The starting design was an antibody Fv modelled against a DUF7296 domain-containing protein from Pseudomonadota, with its heavy chain (HC) making most of the contacts and its light chain (LC) adding a few. All structures and binding effects described here were computed, not measured.

Target: MQTSDIAGLRWWHFDQNNSGGYFIDNNTVSHDVFIQARNADEARTKAENIFEPYSEYCTCCGERWCIDPRDDEGSLYPEIYGTPVHQVEKGIFRKSCVLHYHDGLVEKLQYK

Starting design: VH: QVQLQESGPGLVKPSQTLSLTCSFSGFSLTTPGVIVGWIRQPSGKGLEWLAYIDYEDDKLYNPSLKSRLTISKDTSKNQVSLKITSVTAADTAVYFCARPQKEGVPYWGQGTLVTVSS VL: DIQMTQSTSSLSASVGDRVTITCRASQRIYRYVAWYQQKPGKAVKLLIYYASSLQSGVPSRFSGSGSGTDYTLTISSLQQEDFATYFCQQSYGDTRTFGQGTKLEIK

Predicted structure:
């Protein structure tokens, strides 16, 4: 991996929908998933692979994952509504996140 | 077979505390991801979300009412309770128990009317 | 806080009409909108969630659409039983807010 390959990396946020009345919460996916990539298309492609085992459609609740990132530019660090994930407070709809780094490192973070 | 039933005092005097209980069946509040809470509707007006509580005892309150609201649960009795302090005539409404999901509220009780009157 | 505005409070229509009810959010809500039907004496009924997904058991004449801040509920061919009040609700962020409601009256 070259230094120039690290430059321009950003984060894309993917929400988990509450399909079936529950959230999937493990070391790969959680309430919030952040994917580090060079652009939105790369992030979407990685997301499709990560979410594939968890992508069952629920007729009562809809699709579990929103795979279309909302910010074409991404963010410099993992954040929710401008709040860095290390500062996000635990709540009913957000309890933890999983960060997928460009090099394959996966980090689970519990909100406080 | 999911059922939610509200019970309340019917009539409450101003400045008192309004207490509501939701008894539910067909699910357990110990199940991961399950949420129960309260939505109200003043007569002839719109719906107003009040509070949610989940299986881990995490809570979420309507910010405009948060200082007056307390939600709690008794998982062994399949009950969720709401208290509203210092009530006024503005708190007169039909109160609904609900089981929401993130994207919307698929399960509602029939509602119970609470009137705040001198 | 995110405000949901239903600019039409009352709407009259005839059986068989195509009816459109509109809801506007005070900011982008990324399709996190739900629609409800309320009839006197009956439980509130979820019709549409995530802007366009049809809740189980809801007739296919109901549909939802929209993006950004503007969302609509459409009834393709109005039936007698559709006389009711309709509410939108945002499910973005950490709060939940409802529109003021649109009462659909049959001529």
């Amino acid at each position: 991996m070259q230094t120039s390959d690290i430059a321009g990396l950003r984060w894309w946020h993917f929400d988990q929908n509450n399909s079936g009345g529950y959230f999937i919460d493990n070391n790969t996916v959680s309430h919030d998933v952040f994917i580090q990539a060079r652009n939105a298309d790369e992030a979407r492609t990685k997301a499709e692979n990560i979410f594939e085992p968890y992508s069952e459609y629920c007729t009562c609740c809809g699709e579990r994952w929103c795979i279309d990132p909302r910010d074409d530019e991404g963010s410099l660090y993992p954040e929710i509504y401008g709040t860095p994930v290390h500062q996000v407070e635990k709540g009913i709809f957000r309890k933890s996140c999983v960060l997928h780094y460009h090099d394959g490192l996966v980090e689970k973070l519990q909100y406080k | 077979q999911v059922q939610l039933q509200e019970s309340g005092p019917g009539l409450v005097k101003p400045s008192q505390t309004l207490s509501l209980t939701c008894s539910f069946s067909g699910f357990s509040l110990t199940t991961p991801g399950v949420i129960v809470g309260w939505i109200r509707q003043p007569s002839g007006k719109g719906l107003e979300w009040l509070a949610y509580i989940d299986y881990e005892d995490d809570k979420l309150y309507n910010p405009s009412l948060k200082s007056r609201l307390t939600i709690s649960k008794d998982t062994s009795k399949n009950q969720v309770s709401l208290k509203i302090t210092s009530v006024t005539a503005a708190d007169t409404a039909v109160y609904f128990c609900a089981r929401p999901q993130k994207e919307g509220v698929p399960y509602w009780g029939q509602g119970t009317l609470v009137t705040v009157s001198s | 806080d995110i405000q949901m505005t239903q600019s039409t409070s009352s709407l009259s229509a005839s059986v068989g009409d195509r009816v459109t009810i509109t809801c506007r959010a005070s900011q982008r809500i990324y399709r996190y909108v739900a629609w409800y039907q309320q009839k006197p004496g009956k439980a509130v009924k979820l019709l549409i969630y995530y802007a366009s997904s049809l809740q189980s058991g809801v007739p296919s004449r109901f549909s939802g659409s929209g993006s950004g801040t503007d969302y609509t509920l459409t009834i393709s061919s109005l039936q007698q039983e559709d006389f009711a009040t309709y509410f939108c609700q945002q499910s973005y962020g950490d709060t939940r807010t409802f529109g003021q409601g649109t009462k659909l009256e049959i001529k």

Numbering is sequential along each chain. Binder residues carry HC or LC, and residues without a chain label are the target's.

HC Ile35, HC Tyr52, HC Leu60 and LC Arg96 gathered around the target's hydrophobic Ile92 and Phe93. Beside them, HC Asp54, HC Glu56 and HC Asp58 faced Lys90 and Lys95. CDR-H3 lay against Asn17 and Asn18, with HC Lys102 salt-bridged to Asp15, while LC tyrosines rested on Arg70 and Tyr81.

## Round 1

HC p.Asp58Leu / LC p.Ser53Arg came out ahead in the prediction and became the running best. In CDR-H2, HC Leu58 traded salt bridges with Lys90 and Lys95 for packing against Lys90 and Gly91. In CDR-L2, where serine had made no lasting contact, LC Arg53 paired with Glu63, touched Cys66 and hydrogen-bonded to the Trp65 backbone. A long cation suits that acidic site, although neither edit was tested alone.

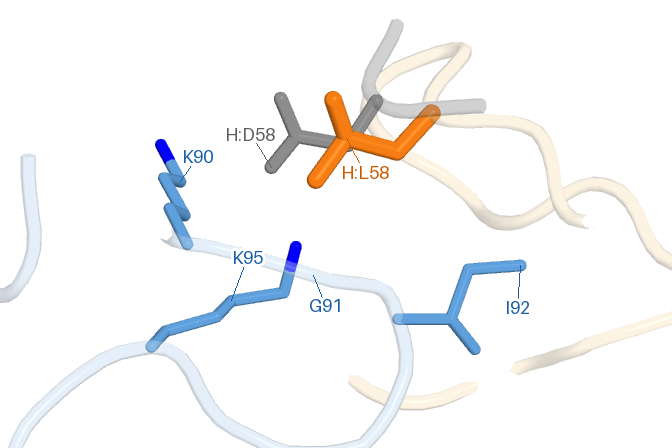
HC p.Asp58Leu near Lys90, Gly91 and Lys95, with the old side chain gray, the new one orange and target residues blue. Only one of the repeated predictions is pictured each time, with dashes for its possible hydrogen bonds; some don't hold up in repeat predictions, and the text doesn't count them.

## Round 2

HC p.Ile35Ala / HC p.Leu60Val / HC p.Glu103Tyr left the prediction about level, and the running best stood. Both shortened side chains lost Phe93. In CDR-H3, HC Tyr103 added hydrogen bonds to Asp15 and packing against Cys66, which may have offset the thinner hydrophobic cover.

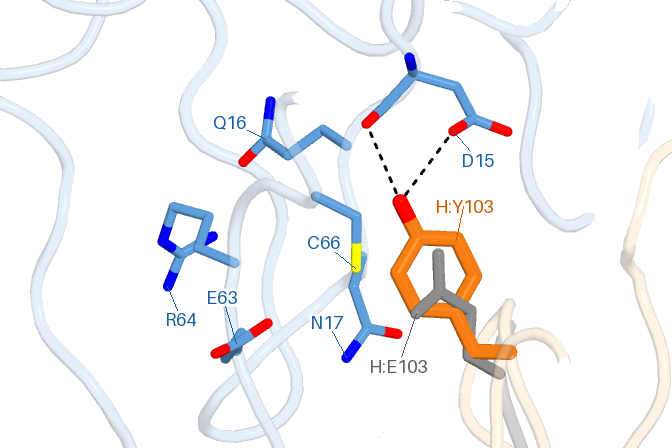
HC p.Glu103Tyr with Asp15, Asn17 and Cys66.

## Round 3

LC p.Tyr30Arg / LC p.Tyr49Lys underperformed in silico and was dropped. LC Arg30 in CDR-L1 gained a salt bridge to Asp71. However, the framework residue LC Tyr49 had lain against Gly62 and bonded to the Glu63 backbone, whereas lysine only grazed Cys60 and Cys61. CDR-H3 also lost backbone hydrogen bonds to Asn17. These losses apparently outweighed the new charge pair.

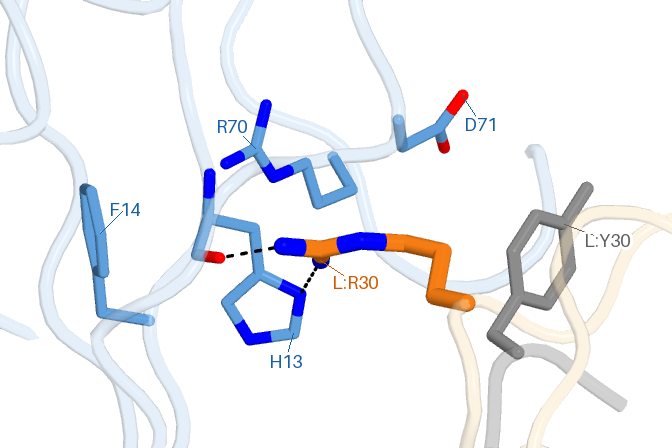
LC p.Tyr30Arg beside Arg70 and Asp71.

## Round 4

HC p.Glu103Asn / LC p.Tyr32Asn / LC p.Arg96Gln made little difference to the calculation and was not kept. HC Asn103 preserved the Asn17 contacts. LC Asn32 gave up the tyrosine's hydrogen bond to Asp15, and LC Gln96 scarcely reached Phe93. The contacts do not explain why these losses were tolerated.

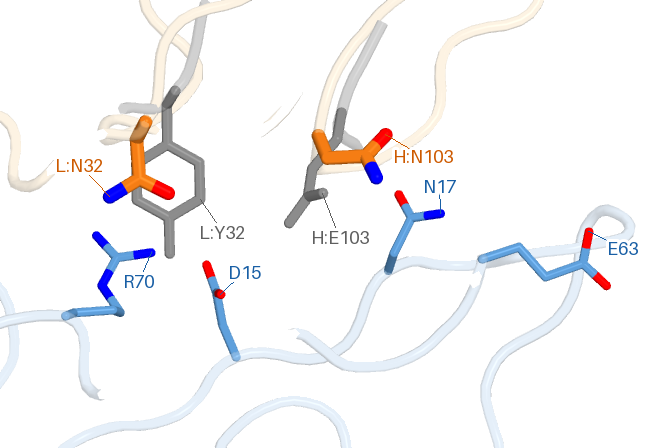
HC p.Glu103Asn / LC p.Tyr32Asn with Asp15, Asn17 and Arg70.

## Round 5

With HC p.Glu56Asp / LC p.Arg53Ser, the modelled interface deteriorated, so both were discarded. The shorter HC Asp56 kept both lysine salt bridges but stopped packing against Lys95. Returning to LC Ser53 removed that position's contacts with Glu63, Trp65 and Cys66. The latter looks like the larger loss, though the paired edits leave this an inference.

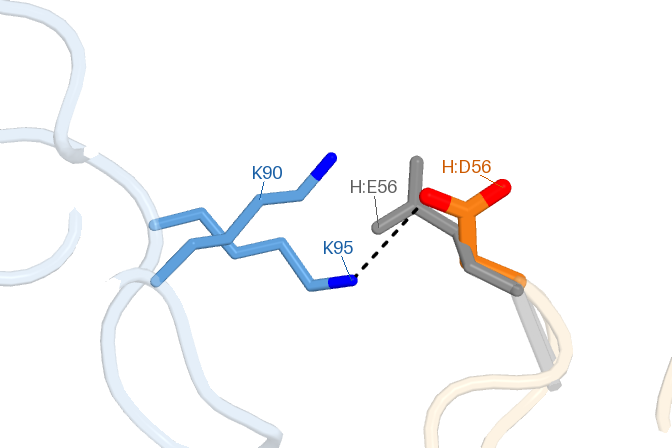
HC p.Glu56Asp facing Lys90 and Lys95.

## Round 6

The calculation disfavored HC p.Leu60Asp / HC p.Pro106Gly / LC p.Tyr92Ser, leaving the running best in place. HC Asp60 lost Phe93 and put a carboxylate against Ile92, probably at a cost in desolvation. In CDR-L3, LC Ser92 made a backbone hydrogen bond to Tyr81 but lacked the ring that had rested on Arg70 and Tyr81. HC position 106 had no stable contact either way.

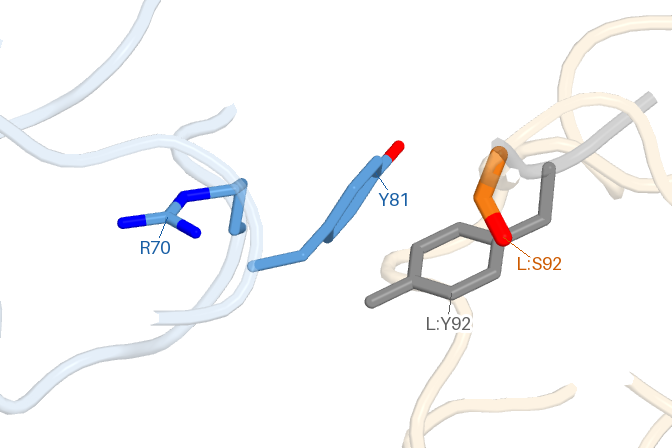
LC p.Tyr92Ser near Arg70 and Tyr81.

## Round 7

HC p.Gly33Asp / HC p.Leu58Asp / HC p.Glu103His outperformed the running best in silico and replaced it. In CDR-H1, HC Asp33 exchanged glycine's backbone bond to Asn18 for packing against Tyr22 and Phe23 and a hydrogen bond to the Phe23 backbone. HC Asp58 restored the original lysine salt bridges, leaving only LC Arg53 from round 1. HC His103 held Asn17 and bonded to Asp15, plausibly a better neighbor for that acid than glutamate. The credit cannot be divided among the three.

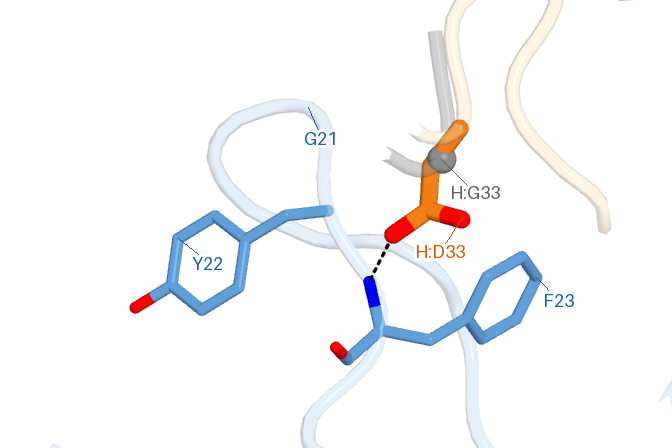
HC p.Gly33Asp alongside Gly21, Tyr22 and Phe23.

## Round 8

HC p.Asp54Met / LC p.Tyr49Gln / LC p.Arg53Leu finished roughly even in the prediction and was set aside. HC Met54 kept Ile92 but lost the Lys95 salt bridge, and LC Leu53 left Glu63 for Cys66. LC Gln49 swapped the Gly62 and Glu63 contacts for hydrogen bonds to Asn17 and the Cys61 backbone. The new contacts may have compensated for the missing charge pairs.

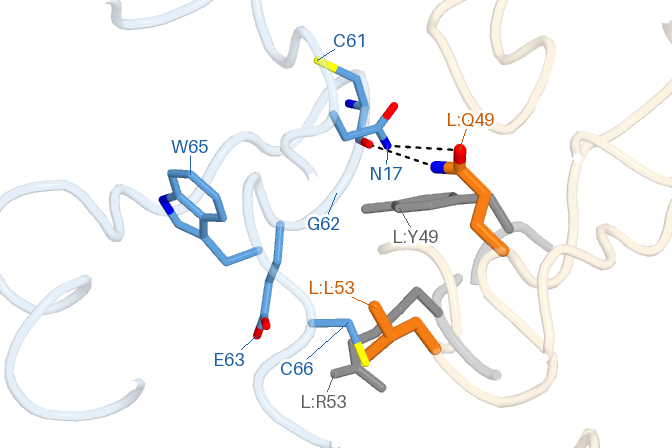
LC p.Arg53Leu / LC p.Tyr49Gln with Asn17, Cys61, Glu63 and Cys66.

## Round 9

HC p.Asp33Ile / LC p.Leu54Met / LC p.Tyr92Val came out behind in the prediction and went no further. HC Ile33 lay along Gly21, Tyr22 and Phe23, but its side chain could not hydrogen-bond. LC Val92 still touched Tyr81 without the backbone bond to it, and LC position 54 had no persistent contact before or after. Lost polar contacts could account for the result.

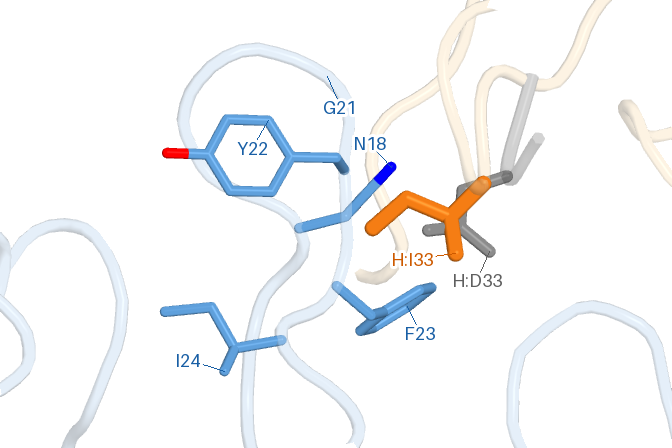
HC p.Asp33Ile beside Gly21, Tyr22 and Phe23.

## Round 10

HC p.Tyr52Met / LC p.Arg53Asn / LC p.Tyr92Val / LC p.Asp94Trp was disfavored by the calculation and dropped. HC Met52 stayed against Phe93, but LC Asn53 lost the Glu63 salt bridge and LC Val92 again lost the bond to Tyr81. LC Trp94 surrendered a salt bridge to Arg94 and found no stable partner. With so many losses, no single edit can be blamed.

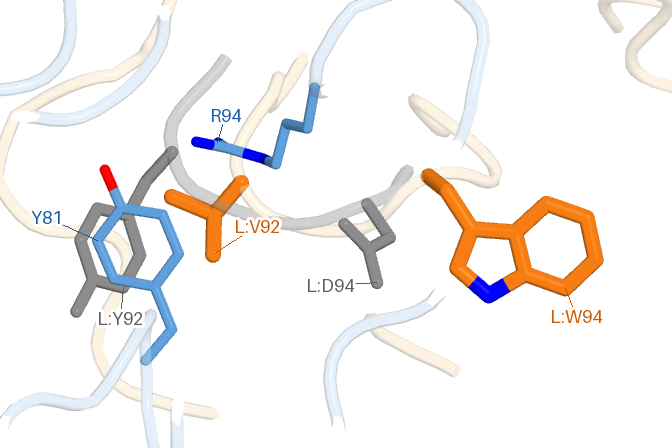
LC p.Tyr92Val / LC p.Asp94Trp with Tyr81 and Arg94.

## Round 11

On its own, HC p.Tyr52Ile underperformed in silico, so the tyrosine stayed. Isoleucine touched both Ile92 and Phe93, where tyrosine had touched only Phe93, but HC Leu60 lost its own Phe93 contact. A flat aromatic ring probably fits this cluster better than a branched side chain, even one that reaches more residues.

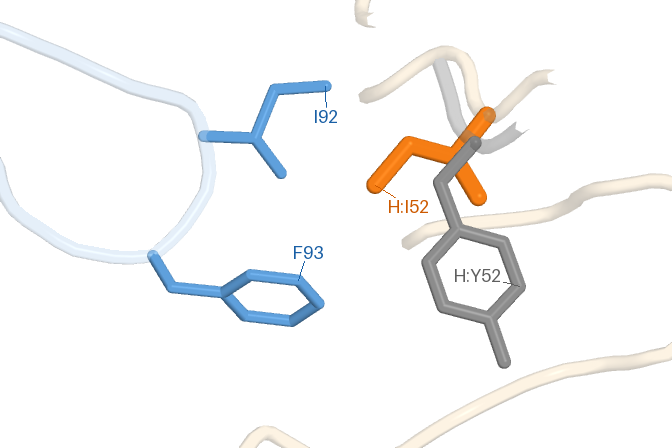
HC p.Tyr52Ile against Ile92 and Phe93.

## Round 12

LC p.Asp94Glu improved the modelled interface and was carried forward. The aspartate in CDR-L3 had paired with Arg94, while glutamate, one methylene longer, settled against Tyr81. LC Tyr92 stopped packing on that ring, and LC Tyr32 gained Cys66. The benefit belongs to this lone edit, perhaps through extra reach at unchanged charge, although the contacts show no clear cause.

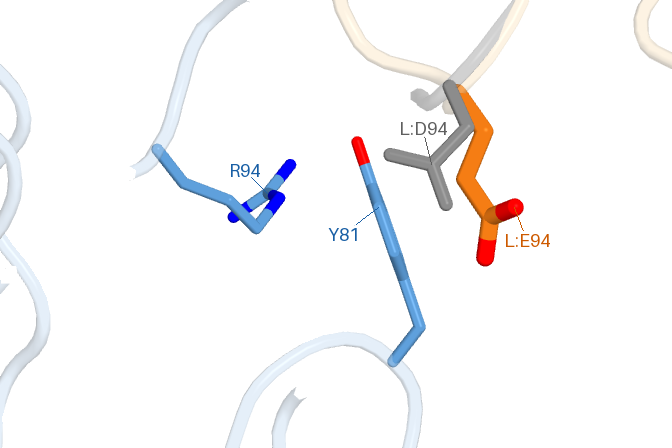
LC p.Asp94Glu near Tyr81 and Arg94.

## Round 13

HC p.Ile35Phe / HC p.Asp54Ile / HC p.His103Tyr fell behind in the prediction and was discarded. HC Phe35 added Phe23 to its contacts, and HC Tyr103 reached Cys66 while bonding to the backbone of Asp15 instead of its side chain. HC Ile54 lost the Lys95 salt bridge, and both neighboring acids let go of Lys90. Added packing apparently did not repay that disruption.

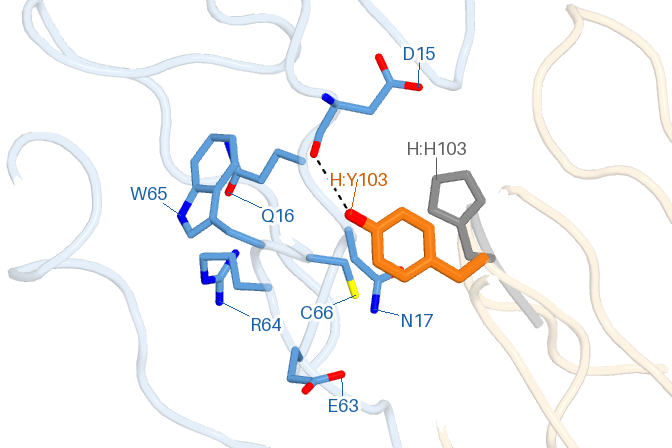
HC p.His103Tyr with Asp15, Asn17 and Cys66.

## Round 14

After HC p.Glu56Trp / HC p.Asp58Ser the prediction hardly moved, and the running best was retained. Both positions lost their salt bridges to Lys90 and Lys95. HC Trp56 merely brushed Lys95, while HC Ser58 hydrogen-bonded to it and touched Ile92. These salt bridges may contribute little overall, as often happens when water competes for the charges.

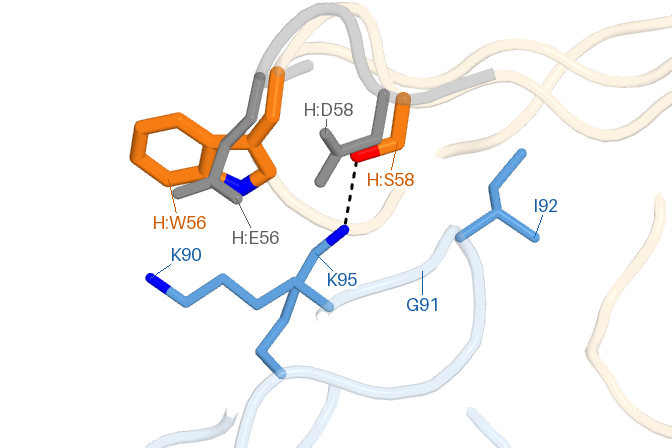
HC p.Asp58Ser / HC p.Glu56Trp near Lys90, Ile92 and Lys95.

## Round 15

The modelled interface deteriorated with HC p.His103Asp / LC p.Tyr32Ile, and neither was kept. HC Asp103 held Asn17 but lost the hydrogen bond to Asp15, placing like charges near each other. LC Ile32 kept Arg70 and lost Asp15 and Cys66. Both edits withdrew from Asp15, a plausible shared cause.

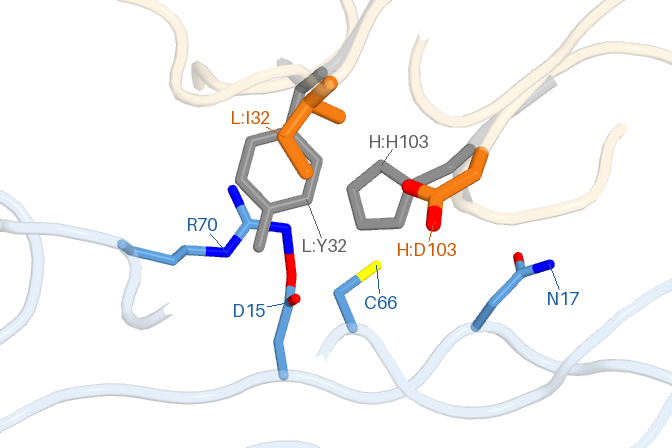
HC p.His103Asp / LC p.Tyr32Ile with Asp15, Asn17, Cys66 and Arg70.

## Round 16

HC p.Ile35Tyr / HC p.Tyr52Arg / LC p.Tyr50Phe came out far behind in the prediction and was dropped. HC Tyr35 still met Ile92 and Phe93, and LC Phe50 still met Cys66. HC Arg52, however, left Phe93 without finding another partner, and the CDR-H2 salt bridges to Lys90 disappeared. A cation probably suits this hydrophobic, lysine-flanked patch poorly, and the bulkier HC Tyr35 may have added crowding.

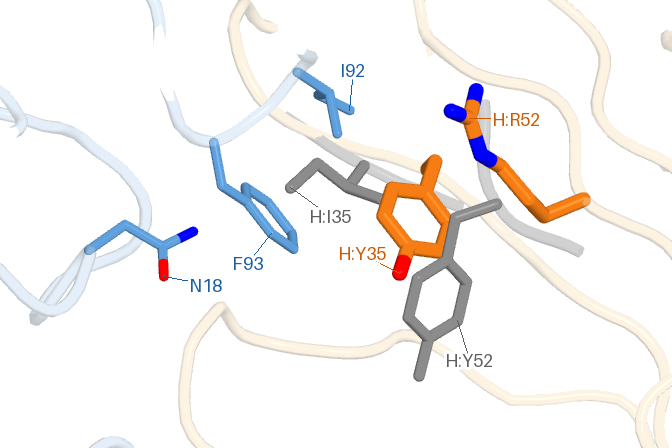
HC p.Ile35Tyr / HC p.Tyr52Arg near Asn18, Ile92 and Phe93.

## Round 17

HC p.Pro32Arg / HC p.Lys102Arg / HC p.Gly104Arg / LC p.Tyr30Gly was favored by the calculation and became the running best. HC Arg32 formed a salt bridge with Asp25, where proline had only skimmed Gly21. HC Arg102 kept the lysine's partners and added an Asp32 salt bridge, packing against Phe23, and hydrogen bonds to the backbones of Gln16, His31 and Phe93. HC Arg104, at a previously idle position, met Asn17 and bonded to the Cys61 and Glu63 backbones.

LC Gly30 gave up the tyrosine's packing along Arg70, Asp71 and Asp72. Guanidinium groups donate hydrogen bonds in several directions, which likely suited these acids and carbonyls, but none of the four edits was isolated.

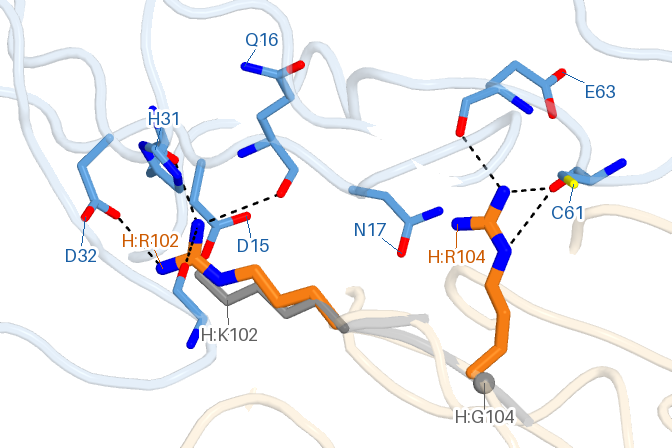
HC p.Lys102Arg / HC p.Gly104Arg among Asp15, Asn17, Asp32, Cys61, Glu63 and Phe93.

## Round 18

HC p.Asp33Asn / HC p.Tyr55Asn / LC p.Tyr32Phe / LC p.Ser56Asn roughly tied in silico and was not adopted. HC Asn33 and LC Phe32 kept their packing but lost hydrogen bonds to Phe23 and Asp15, respectively. HC Asn55 lost a marginal Lys95 contact, and LC Asn56 added packing to an existing bond with Thr59. Preserving shape may have mattered more than those two hydrogen bonds.

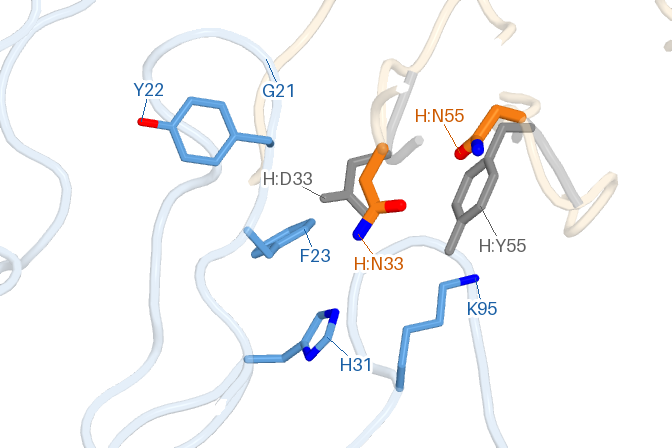
HC p.Asp33Asn / HC p.Tyr55Asn with Tyr22, Phe23 and Lys95.

## The resulting design

The round 17 design was the best overall, far ahead of the start in the prediction and with a confidently modelled interface. It carried HC p.Pro32Arg / HC p.Gly33Asp / HC p.Lys102Arg / HC p.Glu103His / HC p.Gly104Arg and LC p.Tyr30Gly / LC p.Ser53Arg / LC p.Asp94Glu.

Final design: VH: QVQLQESGPGLVKPSQTLSLTCSFSGFSLTTRDVIVGWIRQPSGKGLEWLAYIDYEDDKLYNPSLKSRLTISKDTSKNQVSLKITSVTAADTAVYFCARPQRHRVPYWGQGTLVTVSS VL: DIQMTQSTSSLSASVGDRVTITCRASQRIGRYVAWYQQKPGKAVKLLIYYASRLQSGVPSRFSGSGSGTDYTLTISSLQQEDFATYFCQQSYGETRTFGQGTKLEIK

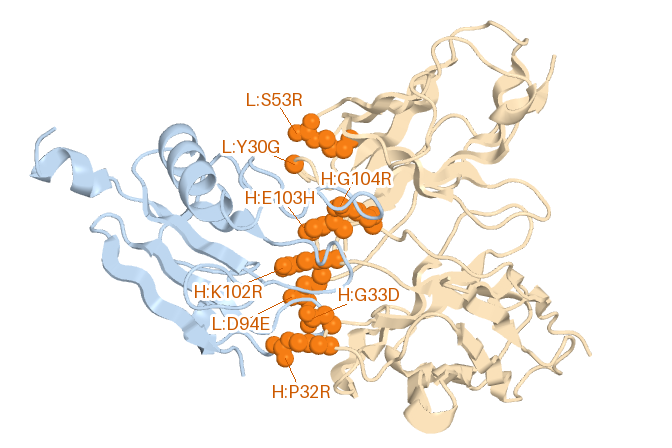
The whole final complex, with the target pale blue, the binder pale orange and side chains that differ from the start as orange spheres.

The predictions favor hydrogen-bond donors and positive charge toward this target's acids and backbone carbonyls: HC Arg102 at Asp15 and Asp32, HC His103 at Asp15, HC Arg32 at Asp25, and HC Arg104 and LC Arg53 around Glu63. They also favor a small polar residue, Asp or Asn, at HC position 33 against Tyr22 and Phe23. All of these preferences come from combined edits.

Single edits support HC Tyr52 over isoleucine at the Ile92 and Phe93 patch, and LC Glu94 over aspartate beside Tyr81 and Arg94, both of which it contacted in the final model. The favored designs also kept aliphatic side chains at HC positions 35 and 60, and tyrosine at LC position 92. The CDR-H2 acids complemented Lys90 and Lys95, though some replacements were tolerated.

The calculations argue against putting charge into the hydrophobic patch at HC positions 52 or 60, placing an acid at HC position 103, or shrinking LC Tyr92. Aromatic bulk at HC position 35 likewise appeared only in disfavored combinations.